# Mutating a nanobody against a HEAT repeat protein

The target is a HEAT repeat protein from *Catenibacillus scindens*, possibly a single domain of it. The site runs across several helices, mixing hydrophobic side chains with glutamates and lysines. The binder is a 116-residue nanobody that reaches it with three loops, CDR1, CDR2 and CDR3.

Target sequence: MSKLDKVQKVVHKGKVHELVKLTQDKEEEIRMAAVSGLGEVGGDDGFNALIALLESEDEEIKIAAVKALAIVNNDHAETHLRYLMEHDSNPKIQEAIRKSLSILSKSSH

Starting nanobody: QVQLQESGGGLVQAGGSLRLSCAASGNVSIIFSMGWYRQAPGKEREFVAGIVGRRTEYADSVKGRFTISRDNAKNTVYLQMNSLKPEDTAVYYCAAEVFPSVGLYWGQGTQVTVSS

Here is the predicted structure of the unmutated complex.
């Protein structure tokens, strides 16, 4: 059983704490699958974990968290993304935020 | 690495219907979004429909006629195309965006031809 298969099982079971640990895995592919998984699991715990990842110094983790917030079902995602857009000058982060905000506004509900 | 395999294109008369399929394989756990684009001869590739999470989006020219849907168990996205018009004639491309990249993975395309 691959490590990616193990991540998928953790997502299926909704184990947010295990996913948070996996966001620090040495392998990029595992880190990305873990952040995607936090968005899929969602709930207050998944949302709060993604919000914490917006403070990451790892650019790829931050971009992934920004994207996952576009698919998590939480009314406060837009507010946090707008705050980050005003306080992070990195062009890649700015572009990721604009795409996620566009997705959130089109769905309105 | 993600691979996209399209099917379902063909020739149909105006007013007819077709259903396109796009099966994703490889590391599907990092797919952020999937969707369809099309390119008519002499024109630029344009967005048709997409799924991000539980949200769907459509180009204005296809709203009410096309429906995008997803089967997560099969990692497959469908485009149901109804009330087809000659203007819908194009090569239809499946596309996927993955984490963390903002670029797209593309399928090889499938031809849809709508005759008068």
């Amino acid at each position: 059983m691959s490590k990616l298969d193990k991540v998928q099982k953790v997502v299926h079971k909704g184990k947010v704490h295990e996913l948070v640990k996996l966001t620090q895995d040495k392998e990029e592919e595992i880190r990305m699958a873990a952040v995607s998984g936090l968005g899929e699991v969602g709930g207050d715990d998944g949302f709060n974990a993604l919000i914490a990842l917006l403070e990451s110094e790892d650019e790829e983790i931050k971009i992934a968290a920004v994207k996952a917030l576009a698919i998590v079902n939480n009314d406060h995602a837009e507010t946090h993304l707008r705050y980050l857009m005003e306080h992070d000058s990195n062009p890649k982060i700015q572009e990721a935020i604009r795409k996620s905000l566009s997705i959130l506004s089109k769905s309105s509900h | 690495q993600v691979q996209l395999q399209e099917s379902g294109g063909g020739l149909v008369q105006a007013g007819g219907s077709l259903r396109l399929s796009c099966a994703a394989s490889g590391n599907v756990s990092i797919i952020f979004s999937m969707g369809w684009y099309r390119q008519a001869p002499g024109k630029e590739r344009e967005f048709v429909a997409g799924i991000v999470g539980r949200r769907t989006e459509y180009a204005d020219s296809v709203k009410g006629r096309f429906t995008i849907s997803r089967d997560n168990a099969k990692n497959t996205v469908y485009l149901q195309m109804n009330s087809l018009k000659p203007e819908d004639t194009a090569v239809y491309y499946c596309a996927a965006e993955v984490f963390p990249s903002v670029g797209l993975y593309w399928g090889q395309g499938t031809q849809v031809t709508v005759s008068s």

Every structure and binding effect here, however plausible, is computed rather than measured. Residues are numbered sequentially along each chain, without an antibody numbering scheme. At each step, a script mutates the best nanobody so far, called the parent.

## F32I, E97Q and F99N

The binder's Phe32, in CDR1, rests against the target's Lys67, Ala70, Ile71 and Ile103. In CDR3, Glu97 forms salt bridges with target Lys67 and Lys99, while Phe99 lies against target Met32, Ser36, Ala64, Lys67 and Ala68. Is replacing all three favorable for binding?

No, the prediction is strongly unfavorable, with no reliable pose. Losing the aromatic rings and a negative charge probably strips away too much, though the blame cannot be divided.

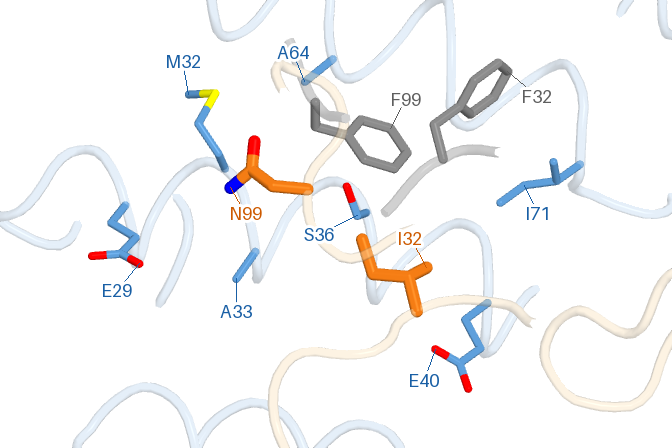
F99N and F32I near target Met32, Ser36, Ala64 and Ile71, with old side chains gray, new ones orange and target residues blue. Only one of the repeated predictions is pictured each time, with dashes for its possible hydrogen bonds; the text follows the consensus of the predictions, so the two can differ.

## N27Y, I30E and V102A

In CDR1, Asn27 touches target Leu4 and hydrogen-bonds to target Glu29, and Ile30 meets target Met32 and Ala33. CDR3's Val102 grazes target Lys67 and Lys99. Would this variant be a stronger or weaker candidate?

Weaker, the model suggests, and its placement is uncertain. One possibility is that the new glutamate is repelled by the target's Glu28 and Glu29.

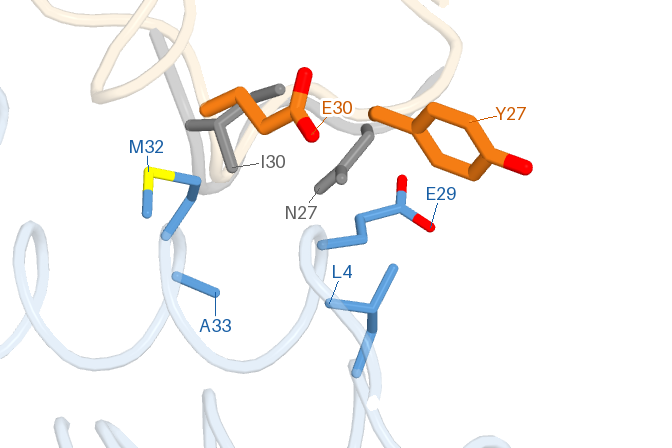
I30E and N27Y overlaid on the parent's pose, beside target Leu4, Glu29, Met32 and Ala33.

## G53N, F99V and P100V

CDR2's Gly53 brushes target Ile71. In CDR3, Phe99 covers the patch around target Ala64, and Pro100 sits against target Met32, Glu60 and Ile63. Does the variant gain or lose affinity?

It loses a great deal of predicted affinity, and no convincing complex emerges. Valine may be too short to replace the ring, but either other mutation could contribute.

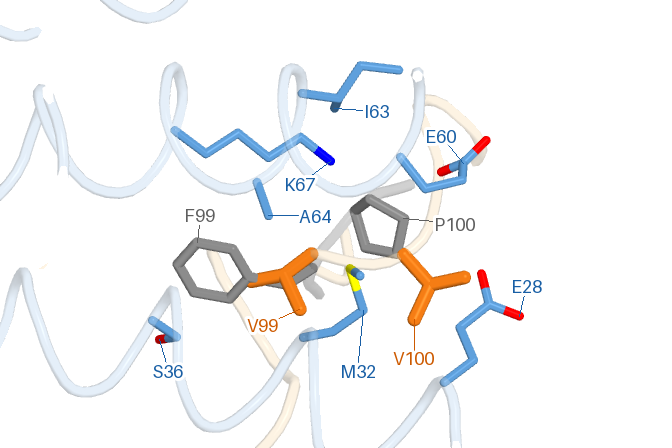
F99V and P100V with target Met32, Glu60, Ile63 and Ala64.

## P100G

Here only the binder's Pro100 changes, giving up the ring that touches target Met32, Glu60 and Ile63. Stronger binder, weaker binder or no change?

A stronger binder is predicted, and P100G becomes the parent. Glycine itself hardly meets the target, but the binder's Phe99 gains a backbone-to-backbone hydrogen bond with target Ala64, and its Val102 reaches target Lys92. CDR1 loses contact with target Gln8, Ala33 and Ser36. A more flexible backbone probably lets CDR3 settle closer.

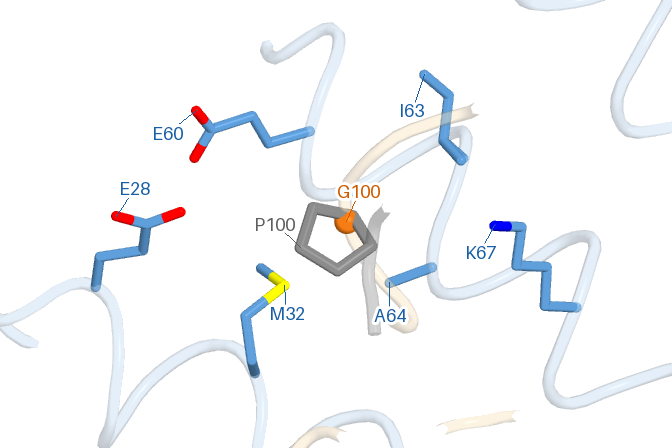
P100G beside target Met32, Glu60, Ile63 and Ala64.

## N27K, S29F and E97W

The binder's Asn27 and Ser29 now only skim target Glu29, with Ser29 also near target Leu4. Its Glu97 still pairs with target Lys67. Are these replacements favorable?

No, they are predicted to be very unfavorable, and the model cannot place the variant with confidence. Tryptophan cannot make the salt bridge, which may matter alongside the added bulk.

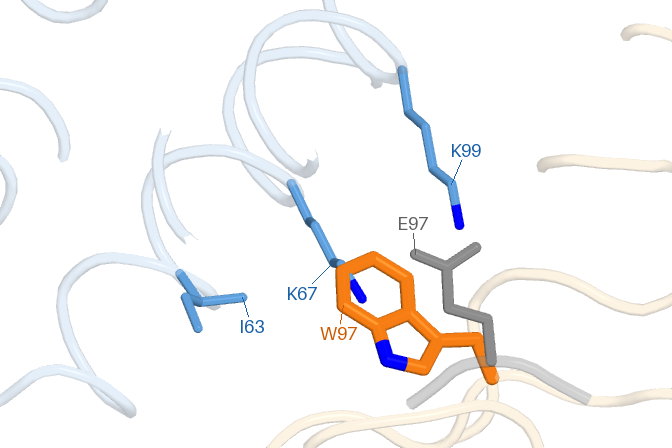
E97W overlaid on the parent's pose, with target Ile63, Lys67 and Lys99.

## I30K

CDR1's Ile30 leans on target Met32. Does a lysine here make a stronger or weaker candidate?

Neither: it looks equivalent in the model, so the parent stays. Lysine keeps the Met32 contact and adds a salt bridge to target Glu28. The binder's Asn27 moves against target Glu29, while its Glu97 loses packing against target Lys67. Exposed salt bridges often earn little, because water already satisfies both charges.

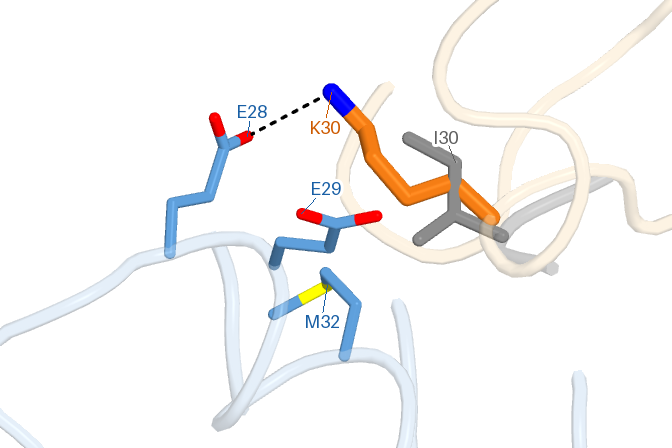
I30K with target Glu28, Glu29 and Met32.

## F32M, F99Y and S101T

The binder's Phe32 touches target Lys67, Ile71 and Ile103, and its Phe99 lies over target Ser36, Ala64, Lys67 and Ala68. CDR3's Ser101 hydrogen-bonds to target Lys67 through its backbone. Do these conservative swaps gain or lose affinity?

Predicted affinity falls sharply, with no trustworthy pose. The fit may be too close for even an added hydroxyl or a reshaped hydrophobic side chain, though no mutation is isolated.

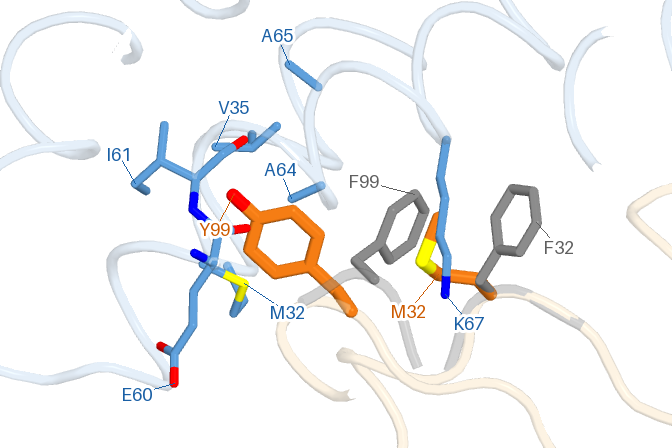
F99Y and F32M overlaid on the parent's pose, near target Met32, Ala64 and Lys67.

## E57D

CDR2's Glu57 lies against target Lys106. Is the shorter aspartate a stronger binder, a weaker one or no change?

No change is predicted, and the mutation is not kept. Aspartate holds the contact and forms a salt bridge with that lysine. Either acid seems to serve here.

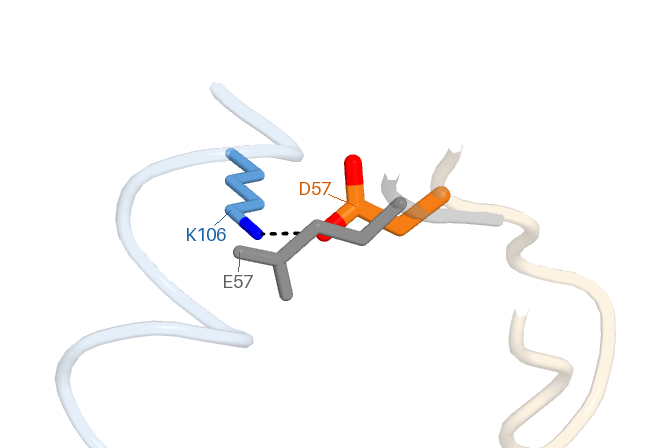
E57D beside target Lys106.

## S29R

CDR1's Ser29 makes only glancing contact with target Leu4 and Glu29. Is arginine favorable here?

The prediction is neutral, leaving the parent in place. Arginine reaches target Gln8 and Ala33, makes a backbone hydrogen bond with target Ser36, and forms a salt bridge with target Glu40. The binder's Asn27 also meets target Leu4. The cost of immobilizing a long side chain may cancel these gains.

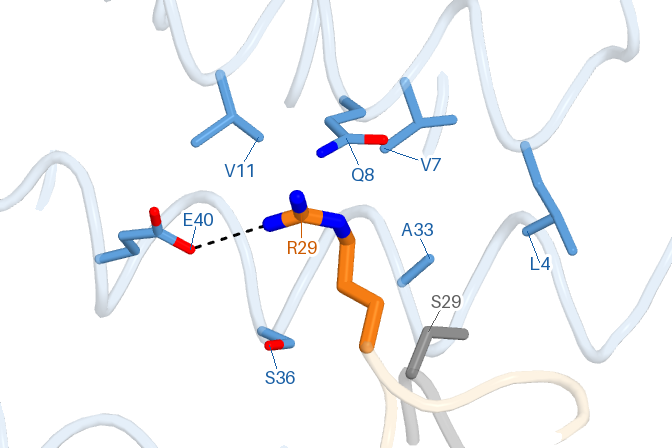
S29R with target Gln8, Ala33, Ser36 and Glu40.

## E57Q, E97Y and F99S

The binder's Glu57 touches target Lys106, its Glu97 pairs with target Lys67, and its Phe99 covers target Ala64 and Ala68. Would replacing them give a stronger or weaker candidate?

Much weaker, by prediction, and without a dependable pose. Removing acids that face lysines, together with a large hydrophobic ring, plausibly costs both attraction and fit.

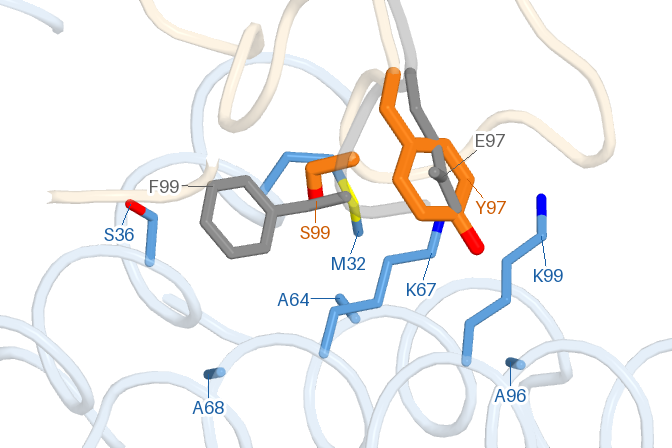
F99S and E97Y overlaid on the parent's pose, with target Ala64, Lys67, Ala68 and Lys99.

## S29R, E57D and E97D

The binder's Ser29 skims target Leu4 and Glu29, while its Glu57 and Glu97 meet target Lys106 and Lys67, respectively. Does this combination gain or lose affinity?

It gains predicted affinity, and all three mutations enter the parent. Asp97 forms salt bridges with target Lys67 and Lys99, and Asp57 with target Lys106. Arg29 now rests on target Leu4, and the binder's Asn27 on target Glu29. Since S29R and E57D are each neutral alone, E97D is a tempting explanation, but the mutations may work together.

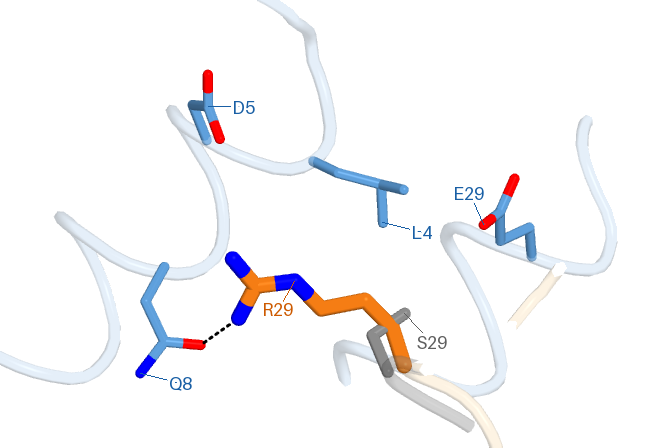
S29R with target Leu4, Asp5, Gln8 and Glu29.

## G100Y

CDR3's Gly100 sits lightly by target Met32, Glu60, Ile63 and Ala64. With tyrosine there, is the binder stronger, weaker or unchanged?

It is predicted to be far weaker, even though the ring lies against target Met32 and Glu60. Given that glycine also beats proline, this position probably needs backbone freedom or clearance more than extra contact.

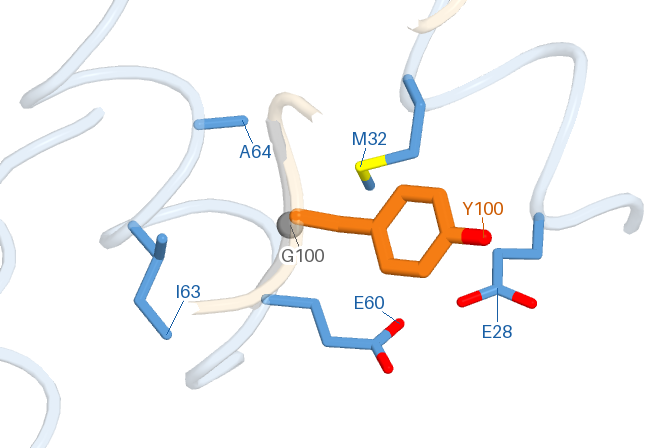
G100Y with target Met32, Glu60, Ile63 and Ala64.

## F32I

CDR1's Phe32 presses against target Lys67 and Ile103. Is isoleucine, on its own, a favorable replacement?

No, it is strongly unfavorable in the model, which finds no secure pose. Hydrophobicity alone is apparently not enough, and the ring's reach and flat shape probably matter.

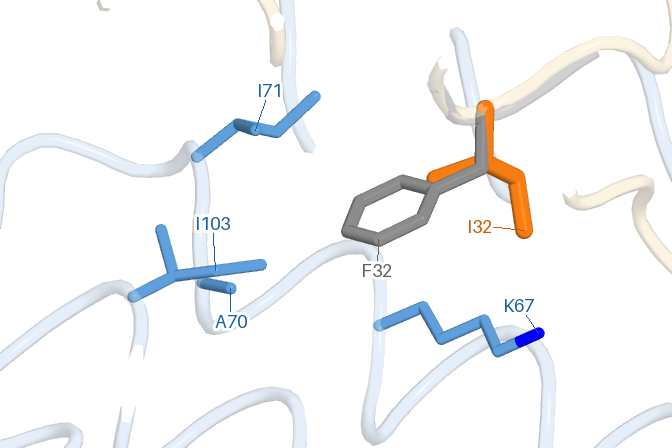
F32I overlaid on the parent's pose, with target Lys67, Ala70, Ile71 and Ile103.

## N27K, I30K and G103D

In CDR1, Asn27 touches target Glu29 and Ile30 touches target Met32. CDR3's Gly103 has no lasting contact with the target. Would this variant be a stronger or weaker candidate?

Stronger, the model suggests, and it becomes the parent. Lys27 lies against target Glu29. Lys30 spans target Glu28, Glu29 and Met32, with a salt bridge to Glu28. The binder's Arg29 gains packing and a backbone hydrogen bond with target Glu29, though its Arg55 loses a hydrogen bond to target Ser107. Asp103 makes no steady contact.

A more positive CDR1 plausibly suits this acidic patch. Still, I30K alone is neutral on an earlier parent, and no single mutation can take the credit.

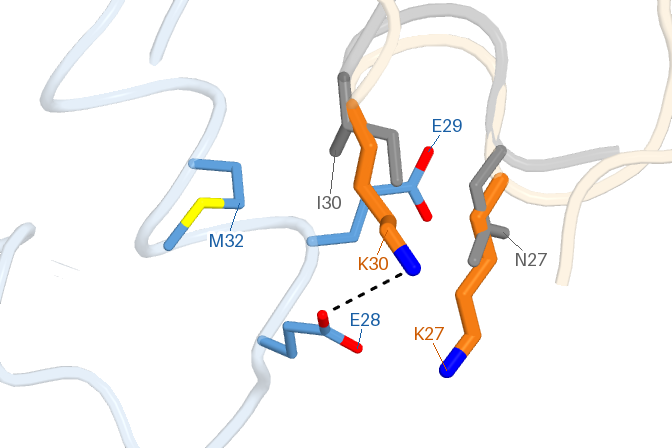
I30K and N27K with target Glu28, Glu29 and Met32.

## D57L, F99L and S101H

The binder's Asp57 pairs with target Lys106, its Phe99 spans the patch from target Met32 to Ala68, and its Ser101 backbone bonds to target Lys67. Is affinity gained or lost?

Predicted affinity drops steeply. Leu57 touches target Lys106 without a salt bridge, and Leu99 lacks both the contact with target Ala68 and the backbone bond to target Ala64. His101 keeps its backbone bond and adds a hydrogen bond to target Glu28, but the binder's Arg29 loses its bond to target Glu29. Together, the losses probably outweigh that addition.

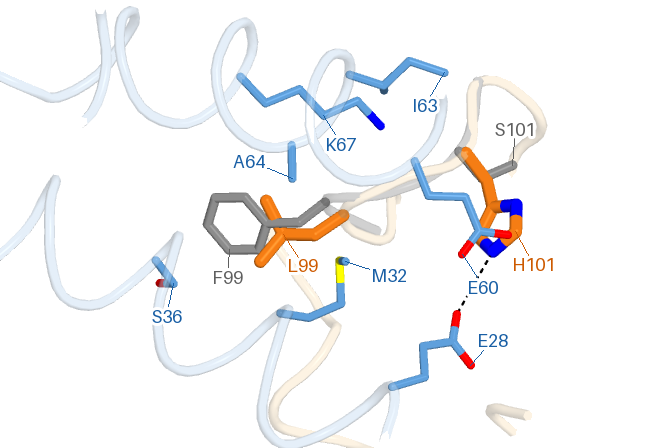
F99L and S101H with target Glu28, Met32, Ala64 and Lys67.

## K30S, V98I and S101L

The binder's Lys30 forms a salt bridge with target Glu28. In CDR3, Val98 and Ser101 both hold target Lys67 through backbone hydrogen bonds. Stronger, weaker or no change?

A weaker binder is predicted. Both backbone bonds survive, and the binder's Arg55 regains its bond to target Ser107. However, Ser30 only grazes the target, the binder's Arg29 lets go of target Glu29, and its Phe99 leaves target Met32. A looser CDR1 is a likely contributor.

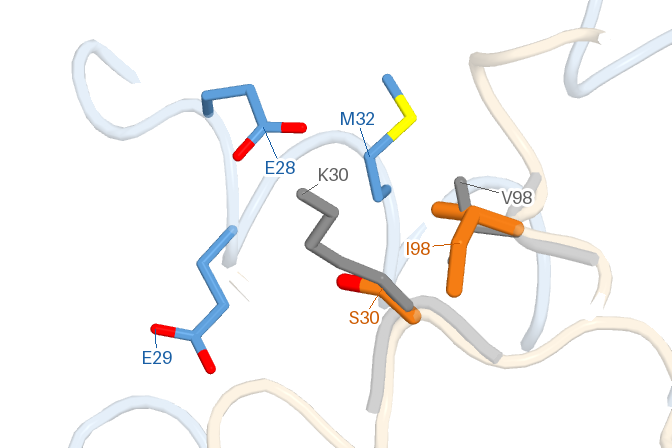
K30S and V98I, shown with target Glu28, Glu29 and Met32.

## V98P

CDR3's Val98 meets target Lys67 through a backbone hydrogen bond. Is proline favorable here?

No, the prediction is unfavorable, although that bond remains. CDR1 shifts: Lys27 leaves target Glu29, and Arg29 trades target Leu4 and Glu29 for a salt bridge with target Glu28. The binder's Lys30 and Phe32 pick up target Ser36 and Ala70, respectively. Proline may strain the loop, but the contacts offer no clear explanation.

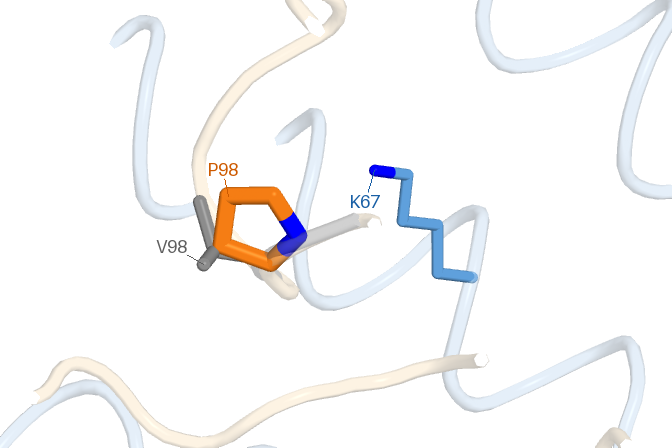
V98P beside target Lys67.

## R55K, D57E and G100R

In CDR2, Arg55 touches target Ser107 and Asp57 pairs with target Lys106. CDR3's Gly100 lies just off target Met32 and Glu60. Would this variant be a stronger or weaker candidate?

Far weaker, according to the model. Arg100 forms salt bridges with target Glu28 and Glu60, and Glu57 keeps the one with target Lys106. But Lys55 makes only faint contacts, the binder's Arg29 loses target Glu29, and its Lys30 stops packing against target Glu28. Bulk at position 100 is a suspect, as with G100Y, though it is not isolated here.

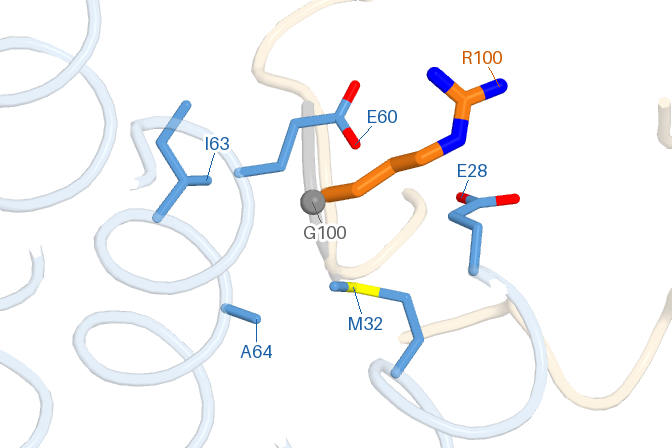
G100R with target Glu28, Met32, Glu60 and Ile63.

## The design with N27K, S29R, I30K, E57D, E97D, P100G and G103D

The best design carries these seven mutations. It is predicted to bind far better than the start, with a confidently modelled interface.

Final nanobody: QVQLQESGGGLVQAGGSLRLSCAASGKVRKIFSMGWYRQAPGKEREFVAGIVGRRTDYADSVKGRFTISRDNAKNTVYLQMNSLKPEDTAVYYCAADVFGSVDLYWGQGTQVTVSS

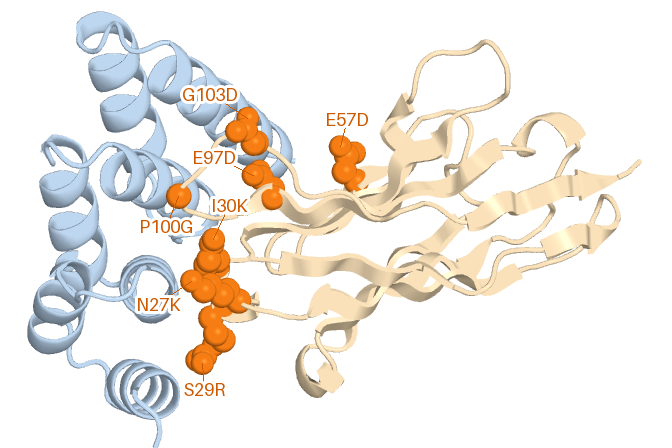
The final complex, with the target pale blue, the binder pale orange and side chains that differ from the start as orange spheres.

## What this target wants from a binder

The predictions favor phenylalanine at binder positions 32 and 99. Phe32 lies against target Lys67, Ile71 and Ile103, and Phe99 covers the patch around target Ala64 and Ala68. The case for Phe32 is direct. Every replacement of Phe99 also fares badly, but always alongside other mutations.

Target Lys67 sits at the center, held by the backbone of binder residues 98 and 101 and by an acid at 97, aspartate in the best design. The predictions also favor an acid at binder position 57, facing target Lys106, and basic side chains at 27, 29 and 30, near target Glu28 and Glu29. These charge gains appear only in combinations.

At binder position 100, glycine is favored. The predictions argue against bulk there, against proline at 98, and against giving up the phenylalanines or the acids facing the target's lysines. An extra salt bridge is not enough by itself to improve predicted binding.